The starting design is a 125-residue nanobody with no reliable predicted placement on its target, the chitin-binding R&R domain of larval/pupal rigid cuticle protein 66 from Hyalophora cecropia. All structures and outcomes here are computed, not measured.

Target sequence: SDFSSFSYGVADPSTGDFKSQIESRLGDNVQGQYSLLESDGTQRTVDYAAGSEGFNAVVRKDPALIAAAPYIT

Starting nanobody: AVQLQASGGGFVQPGGSLRLSCAASGFTSSIDVMGWFRQAPGKEREFVSAIFIAIQMTYYADSVKGRFTISRDNSKNTVYLQMNSLRAEDTATYYCAAISDESVKLDHIDGYDYWGQGTQVTVSS

Folding the sequences together gives this model.
């Protein structure tokens, strides 16, 4: 009862919609991450946390691996 | 130039409702978070609500939970604040704000890169 988590994802090559989210909660503390593929081929990732230190997030933008990687799992 | 345009303010009786809108334009990258702050005369600007645009995840200050709802339109450039069960203490200038780059404090004014003009909400009997 003190811990919960979830994950979510969309991978739709026909529309280009690639996004995901994972989140966990322990007591009053929440942390999670979501990501999405931007139209310019970069991946935007947001790490977030909520708890005694407030509500925080960090946004990162990285090259997408799918266009450059020889192996796609 | 980046612009945030807030609208929808007005006069309302206690217990009434208003819906605020904030339209964003001029951004060169996706908007990650948009939020609402408010400032009553003589007080510091305080956090009201925020939404993660891409996933529609929402957060609220304790003082407005259950009464206010933040949402966004399909274009992802406009957010709304539905304010129900309004009280006299909700009287303030309401400001919308946005980030599109790194931020670490989403419930503080320091966490937002862009700010709109305010829209006045007055709740009086």
């Amino acid at each position: 009862s003190d811990f919960s988590s979830f994950s979510y994802g969309v991978a739709d090559p026909s529309t280009g919609d690639f996004k995901s989210q994972i989140e966990s909660r322990l007591g009053d503390n929440v942390q999670g991450q979501y990501s999405l593929l931007e139209s310019d081929g970069t991946q935007r990732t947001v790490d977030y946390a909520a708890g005694s230190e407030g509500f925080n997030a960090v946004v990162r933008k990285d090259p997408a691996l799918i266009a450059a990687a020889p192996y796609i799992t | 130039a980046v612009q945030l345009q807030a609208s929808g303010g007005g006069f309302v009786q206690p217990g009434g409702s208003l819906r605020l809108s904030c339209a964003a334009s001029g951004f060169t990258s996706s908007i990650d978070v948009m939020g609402w702050f408010r400032q009553a005369p003589g007080k510091e600007r305080e956090f009201v609500s925020a939404i993660f645009i891409a996933i529609q995840m929402t957060y609220y200050a304790d003082s407005v939970k259950g009464r206010f709802t933040i949402s966004r339109d399909n274009s992802k450039n406009t957010v709304y604040l539905q304010m129900n069960s309004l009280r006299a203490e909700d009287t303030a200038t309401y400001y919308c704000a946005a980030i599109s780059d790194e931020s670490v404090k989403l419930d503080h004014i320091d966490g937002y890169d862009y700010w709109g003009q305010g829209t006045q909400v007055t709740v009086s009997s």

Numbering is sequential along each chain, with no antibody scheme. Each round edits the incumbent, the best design so far. Edited residues belong to the binder, and the residues they touch belong to the target.

Does F52I/S100T, at CDR2 and CDR3 positions with no defined contacts, leave predicted binding better or worse? Neither; it looks about equal, and the starting design stays. The binder still has no settled position, so contacts offer no explanation.

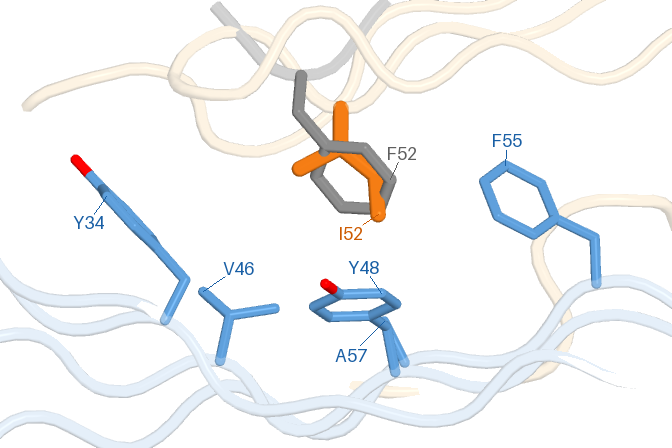
F52I near target Y34, Y48 and F55, with the old side chain gray, the new one orange and target residues blue. Dashes in these pictures mark polar contacts in a single prediction; the text goes by what most predictions agree on, which may be fewer bonds.

Will the model bind the target less tightly after M57F/E102V, again at CDR2 and CDR3 positions without defined contacts? No, slightly more tightly, and this becomes the incumbent. The binder now settles on the target's strands, with F57 against E23, V30, Y48, A50 and F55, and V102 against V59. Both edits plausibly suit this largely nonpolar surface.

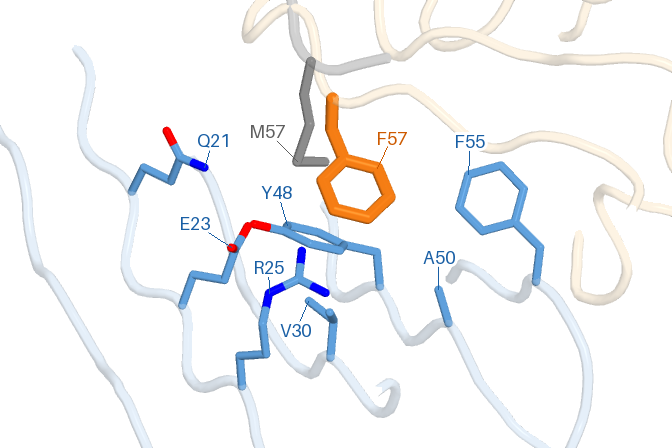
M57F among target E23, V30, Y48, A50 and F55.

Binder Y59 rests on A50 and F55, while S103 grazes A57 and V58. If only improvements count, does Y59L/S103R qualify? It doesn't; predicted binding goes down. The placement becomes uncertain, leaving the cause unclear.

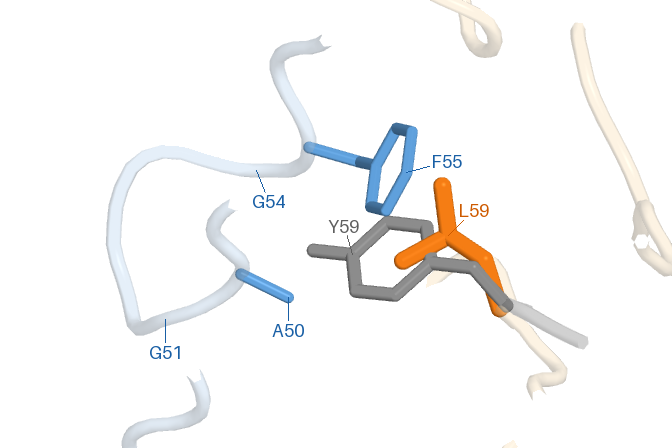
Y59L beside target A50, G51, G54 and F55.

What would you anticipate from Y59R/V102Y, which replaces that same tyrosine and the valine lying against V59? Essentially no change is predicted, and the incumbent stays. With no dependable pose, contacts cannot explain why this pair is tolerated.

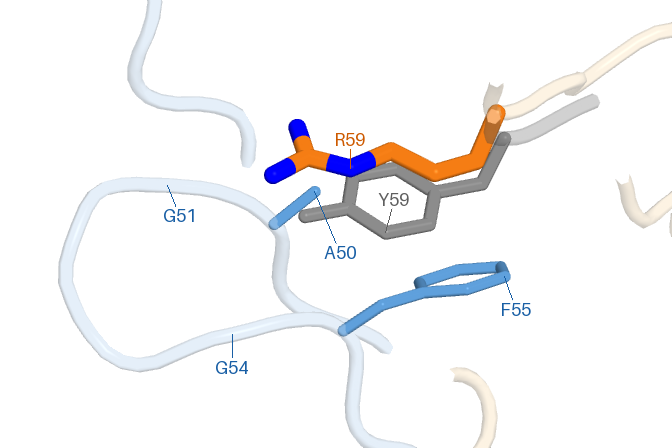
Y59R beside target A50, G51, G54 and F55.

In CDR3, V104 brushes F55, N56 and A57. Does V104F make modelled binding better or worse? Slightly worse. The pose becomes unreliable, perhaps because a bulky ring fits poorly so close to the target strand.

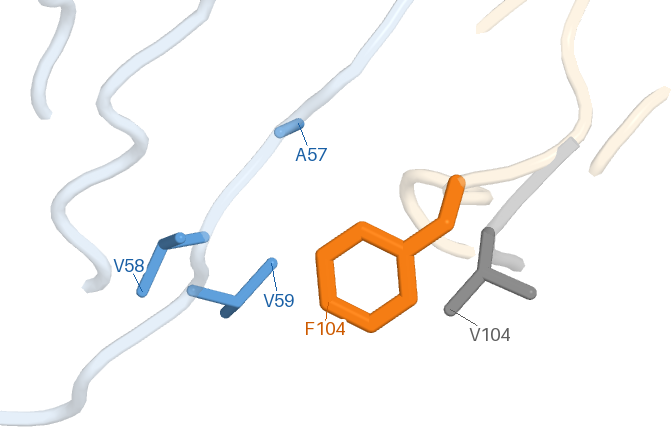
V104F near target A57, V58 and V59, with the old binder laid onto the new pose.

S30 in CDR1 hydrogen-bonds to E38, and F52 sits among Y34, V46, Y48, F55 and A57. Will the target be held less tightly after S30I/F52L? No, far more tightly by prediction, and both edits carry forward. I30 meets L36, while L52 keeps Y34, Y48 and F55. Leucine may fit better among these rings, and isoleucine adds nonpolar contact, but their contributions cannot be separated.

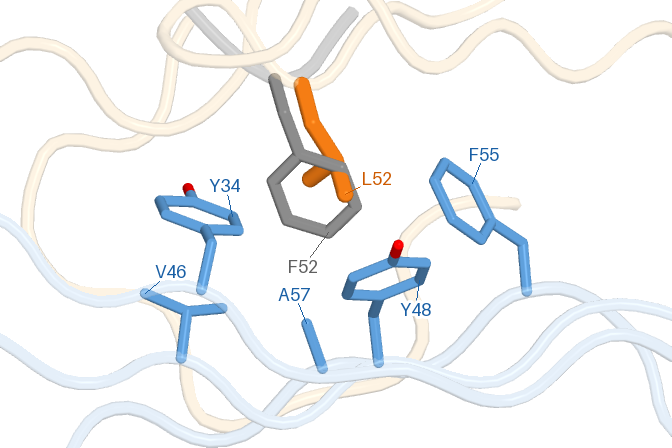
F52L among target Y34, V46, Y48, F55 and A57.

Binder V104 and L106 form backbone hydrogen bonds with A57 and F55 respectively, and L106 lies along F55, N56 and A57. Does V104I/L106E qualify as an improvement? It doesn't; predicted binding falls sharply. No clear pose remains. A charge replacing the packed leucine, or extra bulk at 104, may disrupt CDR3's pairing with the strand.

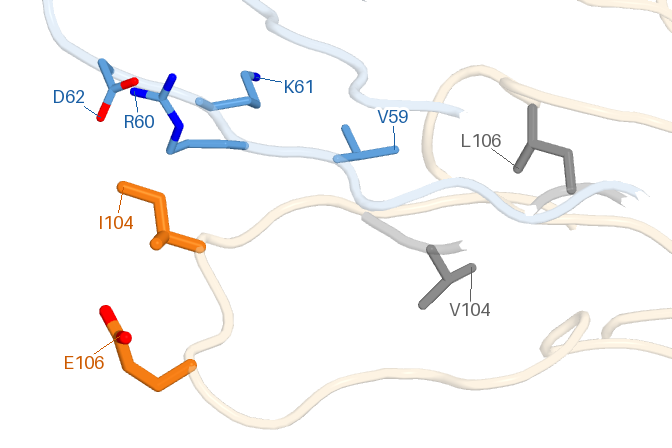
V104I/L106E near target V59, R60, K61 and D62, with the old binder laid onto the new pose.

A54 in CDR2 touches Y34, and D101 in CDR3 forms salt bridges with R44 and K61. What would you expect from A54M/D101A? A slight decline in predicted binding. M54 reaches both Y34 and L36, but A101 has no lasting partner. Elsewhere, binder D32 gains a hydrogen bond to Y34 and V102 meets V58, while I30 leaves L36 and V104 loses its backbone bond. The lost salt bridges may outweigh the added packing.

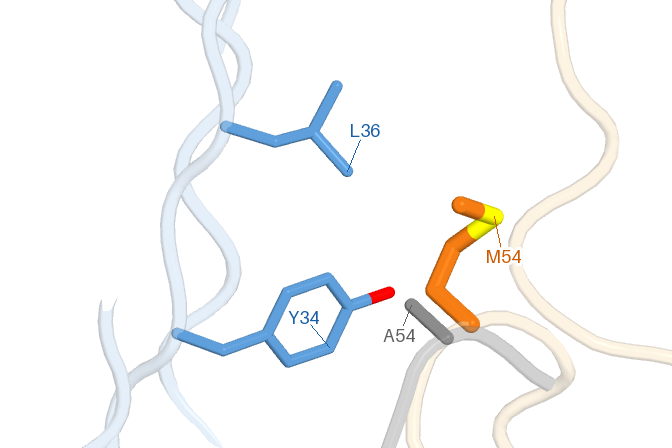
A54M beside target Y34 and L36.

Binder S100 only skims R44, and V104 bonds to A57 through its backbone. Does S100T/V104G leave predicted binding better or worse? Better, making this the incumbent. T100 has no steady contact, G104 keeps the backbone bond, and V102 gains V58, although I30 loses its packing with L36 and D32 with R44. Glycine may let CDR3 lie closer to the strand, consistent with the setbacks involving larger residues there, but threonine could also contribute.

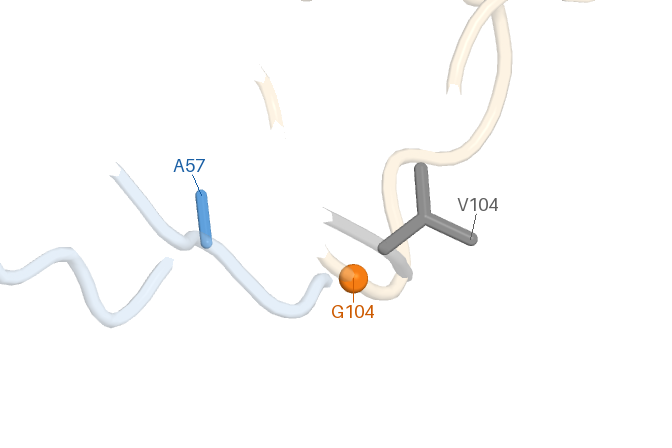
V104G beside target A57.

Will S103A, at a CDR3 serine that grazes A57 and V58, loosen predicted binding? No, it stays about as tight, and the edit is not kept. Alanine makes the same faint contacts, suggesting that the hydroxyl adds little.

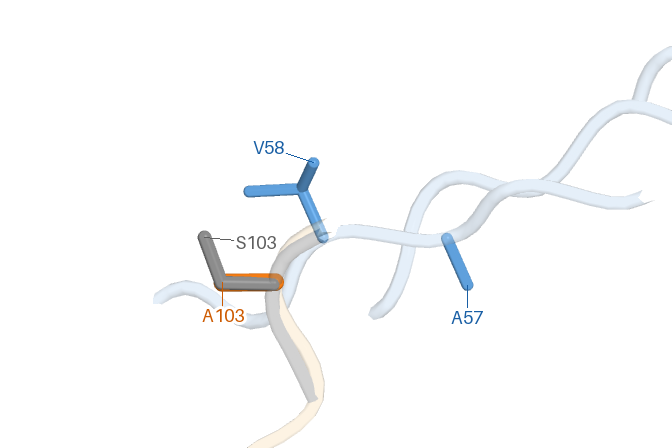
S103A beside target A57 and V58.

I99 in CDR3 has no persistent target contact. Does I99V earn a place? It doesn't; computed binding is flat. V99 also lacks a partner, which may explain the indifference. Binder T28 picks up I72, while L106 loses packing with N56 and A57, and D107 with F55.

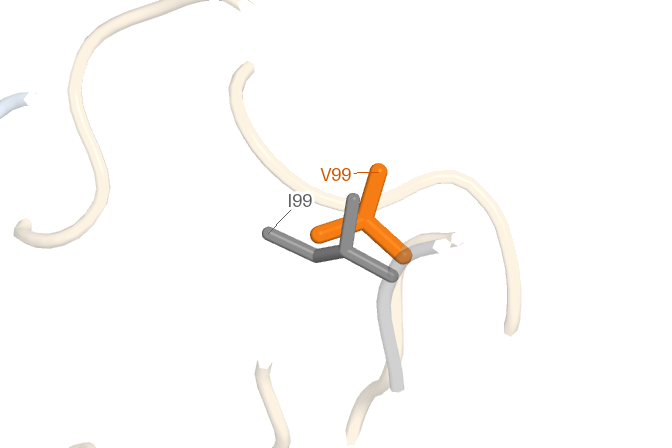
I99V, with no target residue close enough to draw.

D32 in CDR1 forms a salt bridge with R44, and D107 in CDR3 rests against G54 and F55. What would you anticipate from D32Q/D107L? A large predicted decline. The binder loses its defined placement. Removing the charge opposite R44 is a plausible cause, though the leucine may share the blame.

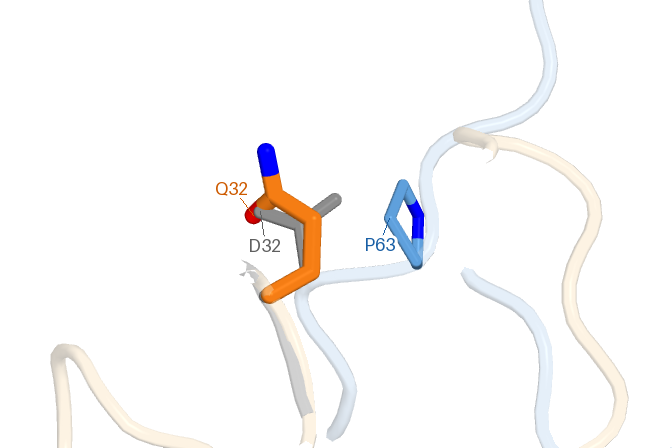
D32Q near target P63, with the old binder laid onto the new pose.

Binder A54 now touches Y34 and L36. Does A54E make modelled binding better or worse? Better, and it joins the incumbent. Glutamate keeps both contacts and adds a salt bridge with K19. Its carbon stem probably supplies the packing while its charged tip reaches the lysine.

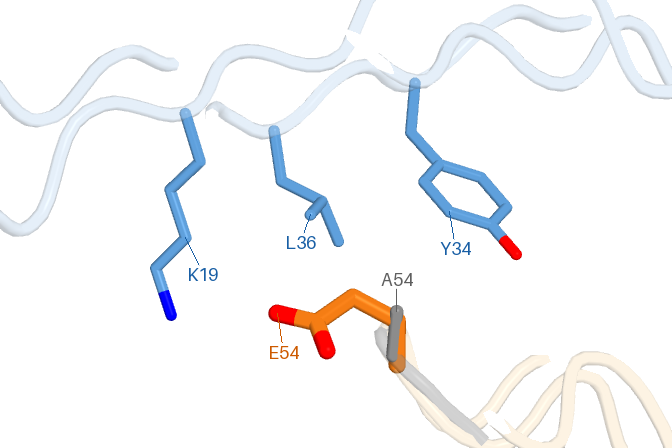
A54E with target K19, Y34 and L36.

Binder D32 pairs with R44, and L52 nestles against Y48 and F55. Will the target be bound less tightly after D32E/L52Y? Yes, far less tightly in the model. No trustworthy pose emerges. Returning a ring to position 52 may crowd the target's aromatics, though the longer acid could also hurt.

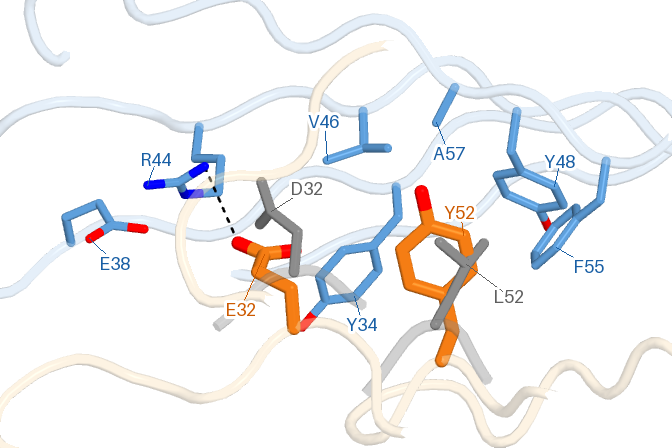
D32E/L52Y among target Y34, R44, V46, Y48 and F55.

Does D32E/K105N, changing that same R44 partner and a CDR3 lysine that skims F55 and N56, qualify as an improvement? It doesn't; predicted binding goes down. E32 keeps the salt bridge, hydrogen-bonds to Y34 and touches V46, while N105 retains the faint contacts. However, binder T100 and D101 lose their bonds to R44, and V102 leaves V46. The longer acid may gain its contacts at CDR3's expense.

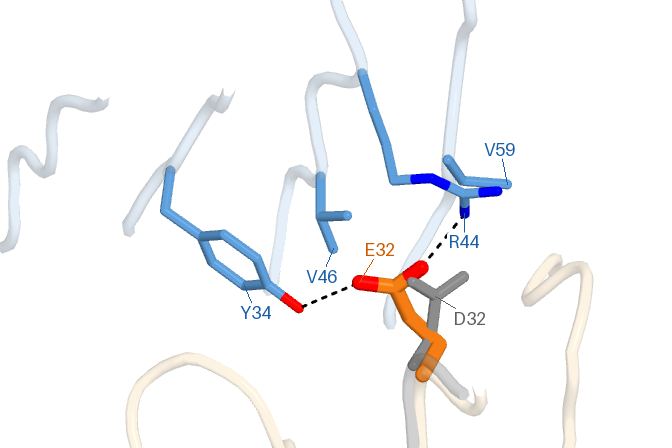
D32E with target Y34, R44, V46 and V59.

What would you expect from D101E, which lengthens the acid bridging R44 and K61? Essentially no predicted change, so aspartate stays. E101 pairs only with K61, suggesting that one salt bridge can suffice here.

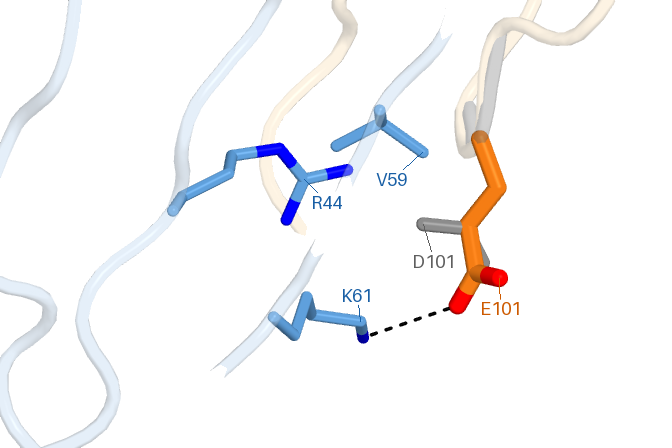
D101E with target R44, V59 and K61.

Binder I30 now lies against E38 and R44, and D107 against G54 and F55. Does I30L/D107H leave predicted binding better or worse? Neither, and the incumbent stands. Both keep those neighbors; L30 adds L36, and H107 hydrogen-bonds to the F55 backbone. Binder L106 loses A57, possibly offsetting these gains.

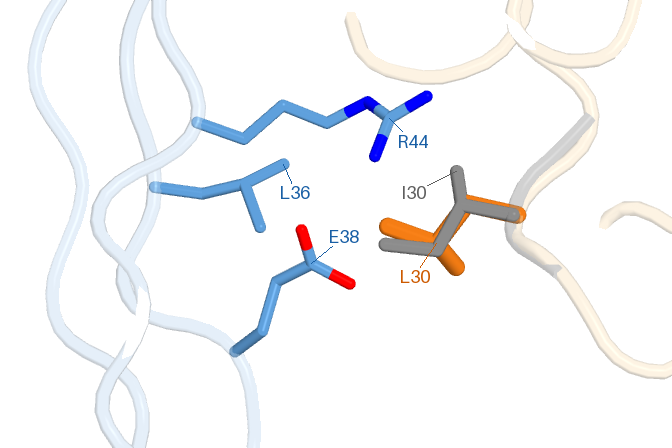
I30L beside target L36, E38 and R44.

The best design carries S30I/F52L/A54E/M57F/S100T/E102V/V104G. It has a confidently modelled interface and is predicted to bind far better than the start.

Final sequence: AVQLQASGGGFVQPGGSLRLSCAASGFTSIIDVMGWFRQAPGKEREFVSAILIEIQFTYYADSVKGRFTISRDNSKNTVYLQMNSLRAEDTATYYCAAITDVSGKLDHIDGYDYWGQGTQVTVSS

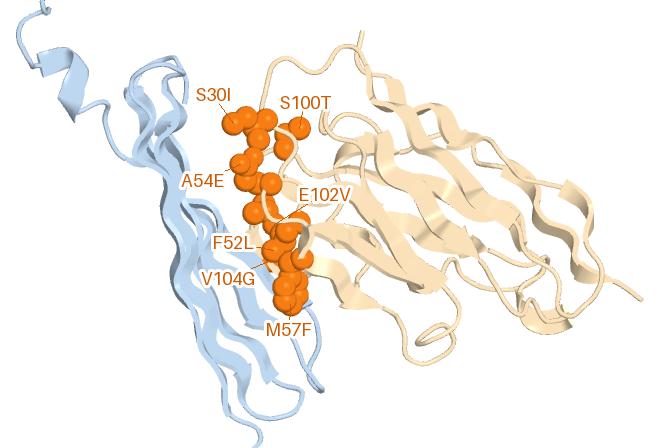
The final complex, with the target pale blue, the binder pale orange and side chains that differ from the start as orange spheres.

What does this target want from a binder? The predictions favor nonpolar cover for the face formed by its Y34, Y48 and F55, supplied by binder L52, I55, F57 and Y59. They favor a CDR3 whose V102, G104 and L106 pair backbone to backbone with target V59, A57 and F55, with hydrophobic side chains at 102 and 106 and minimal bulk at 104. Around this core, they favor an aliphatic residue at 30 and acids facing the target's positive charges: D32 at R44, E54 at K19, and either acid at 101 for K61.

The predictions argue against rings at 52, bulk at 104, charge at 106, neutralizing 101, and lengthening or neutralizing D32. Most of these warnings come from paired edits, so they remain inferences about the individual positions.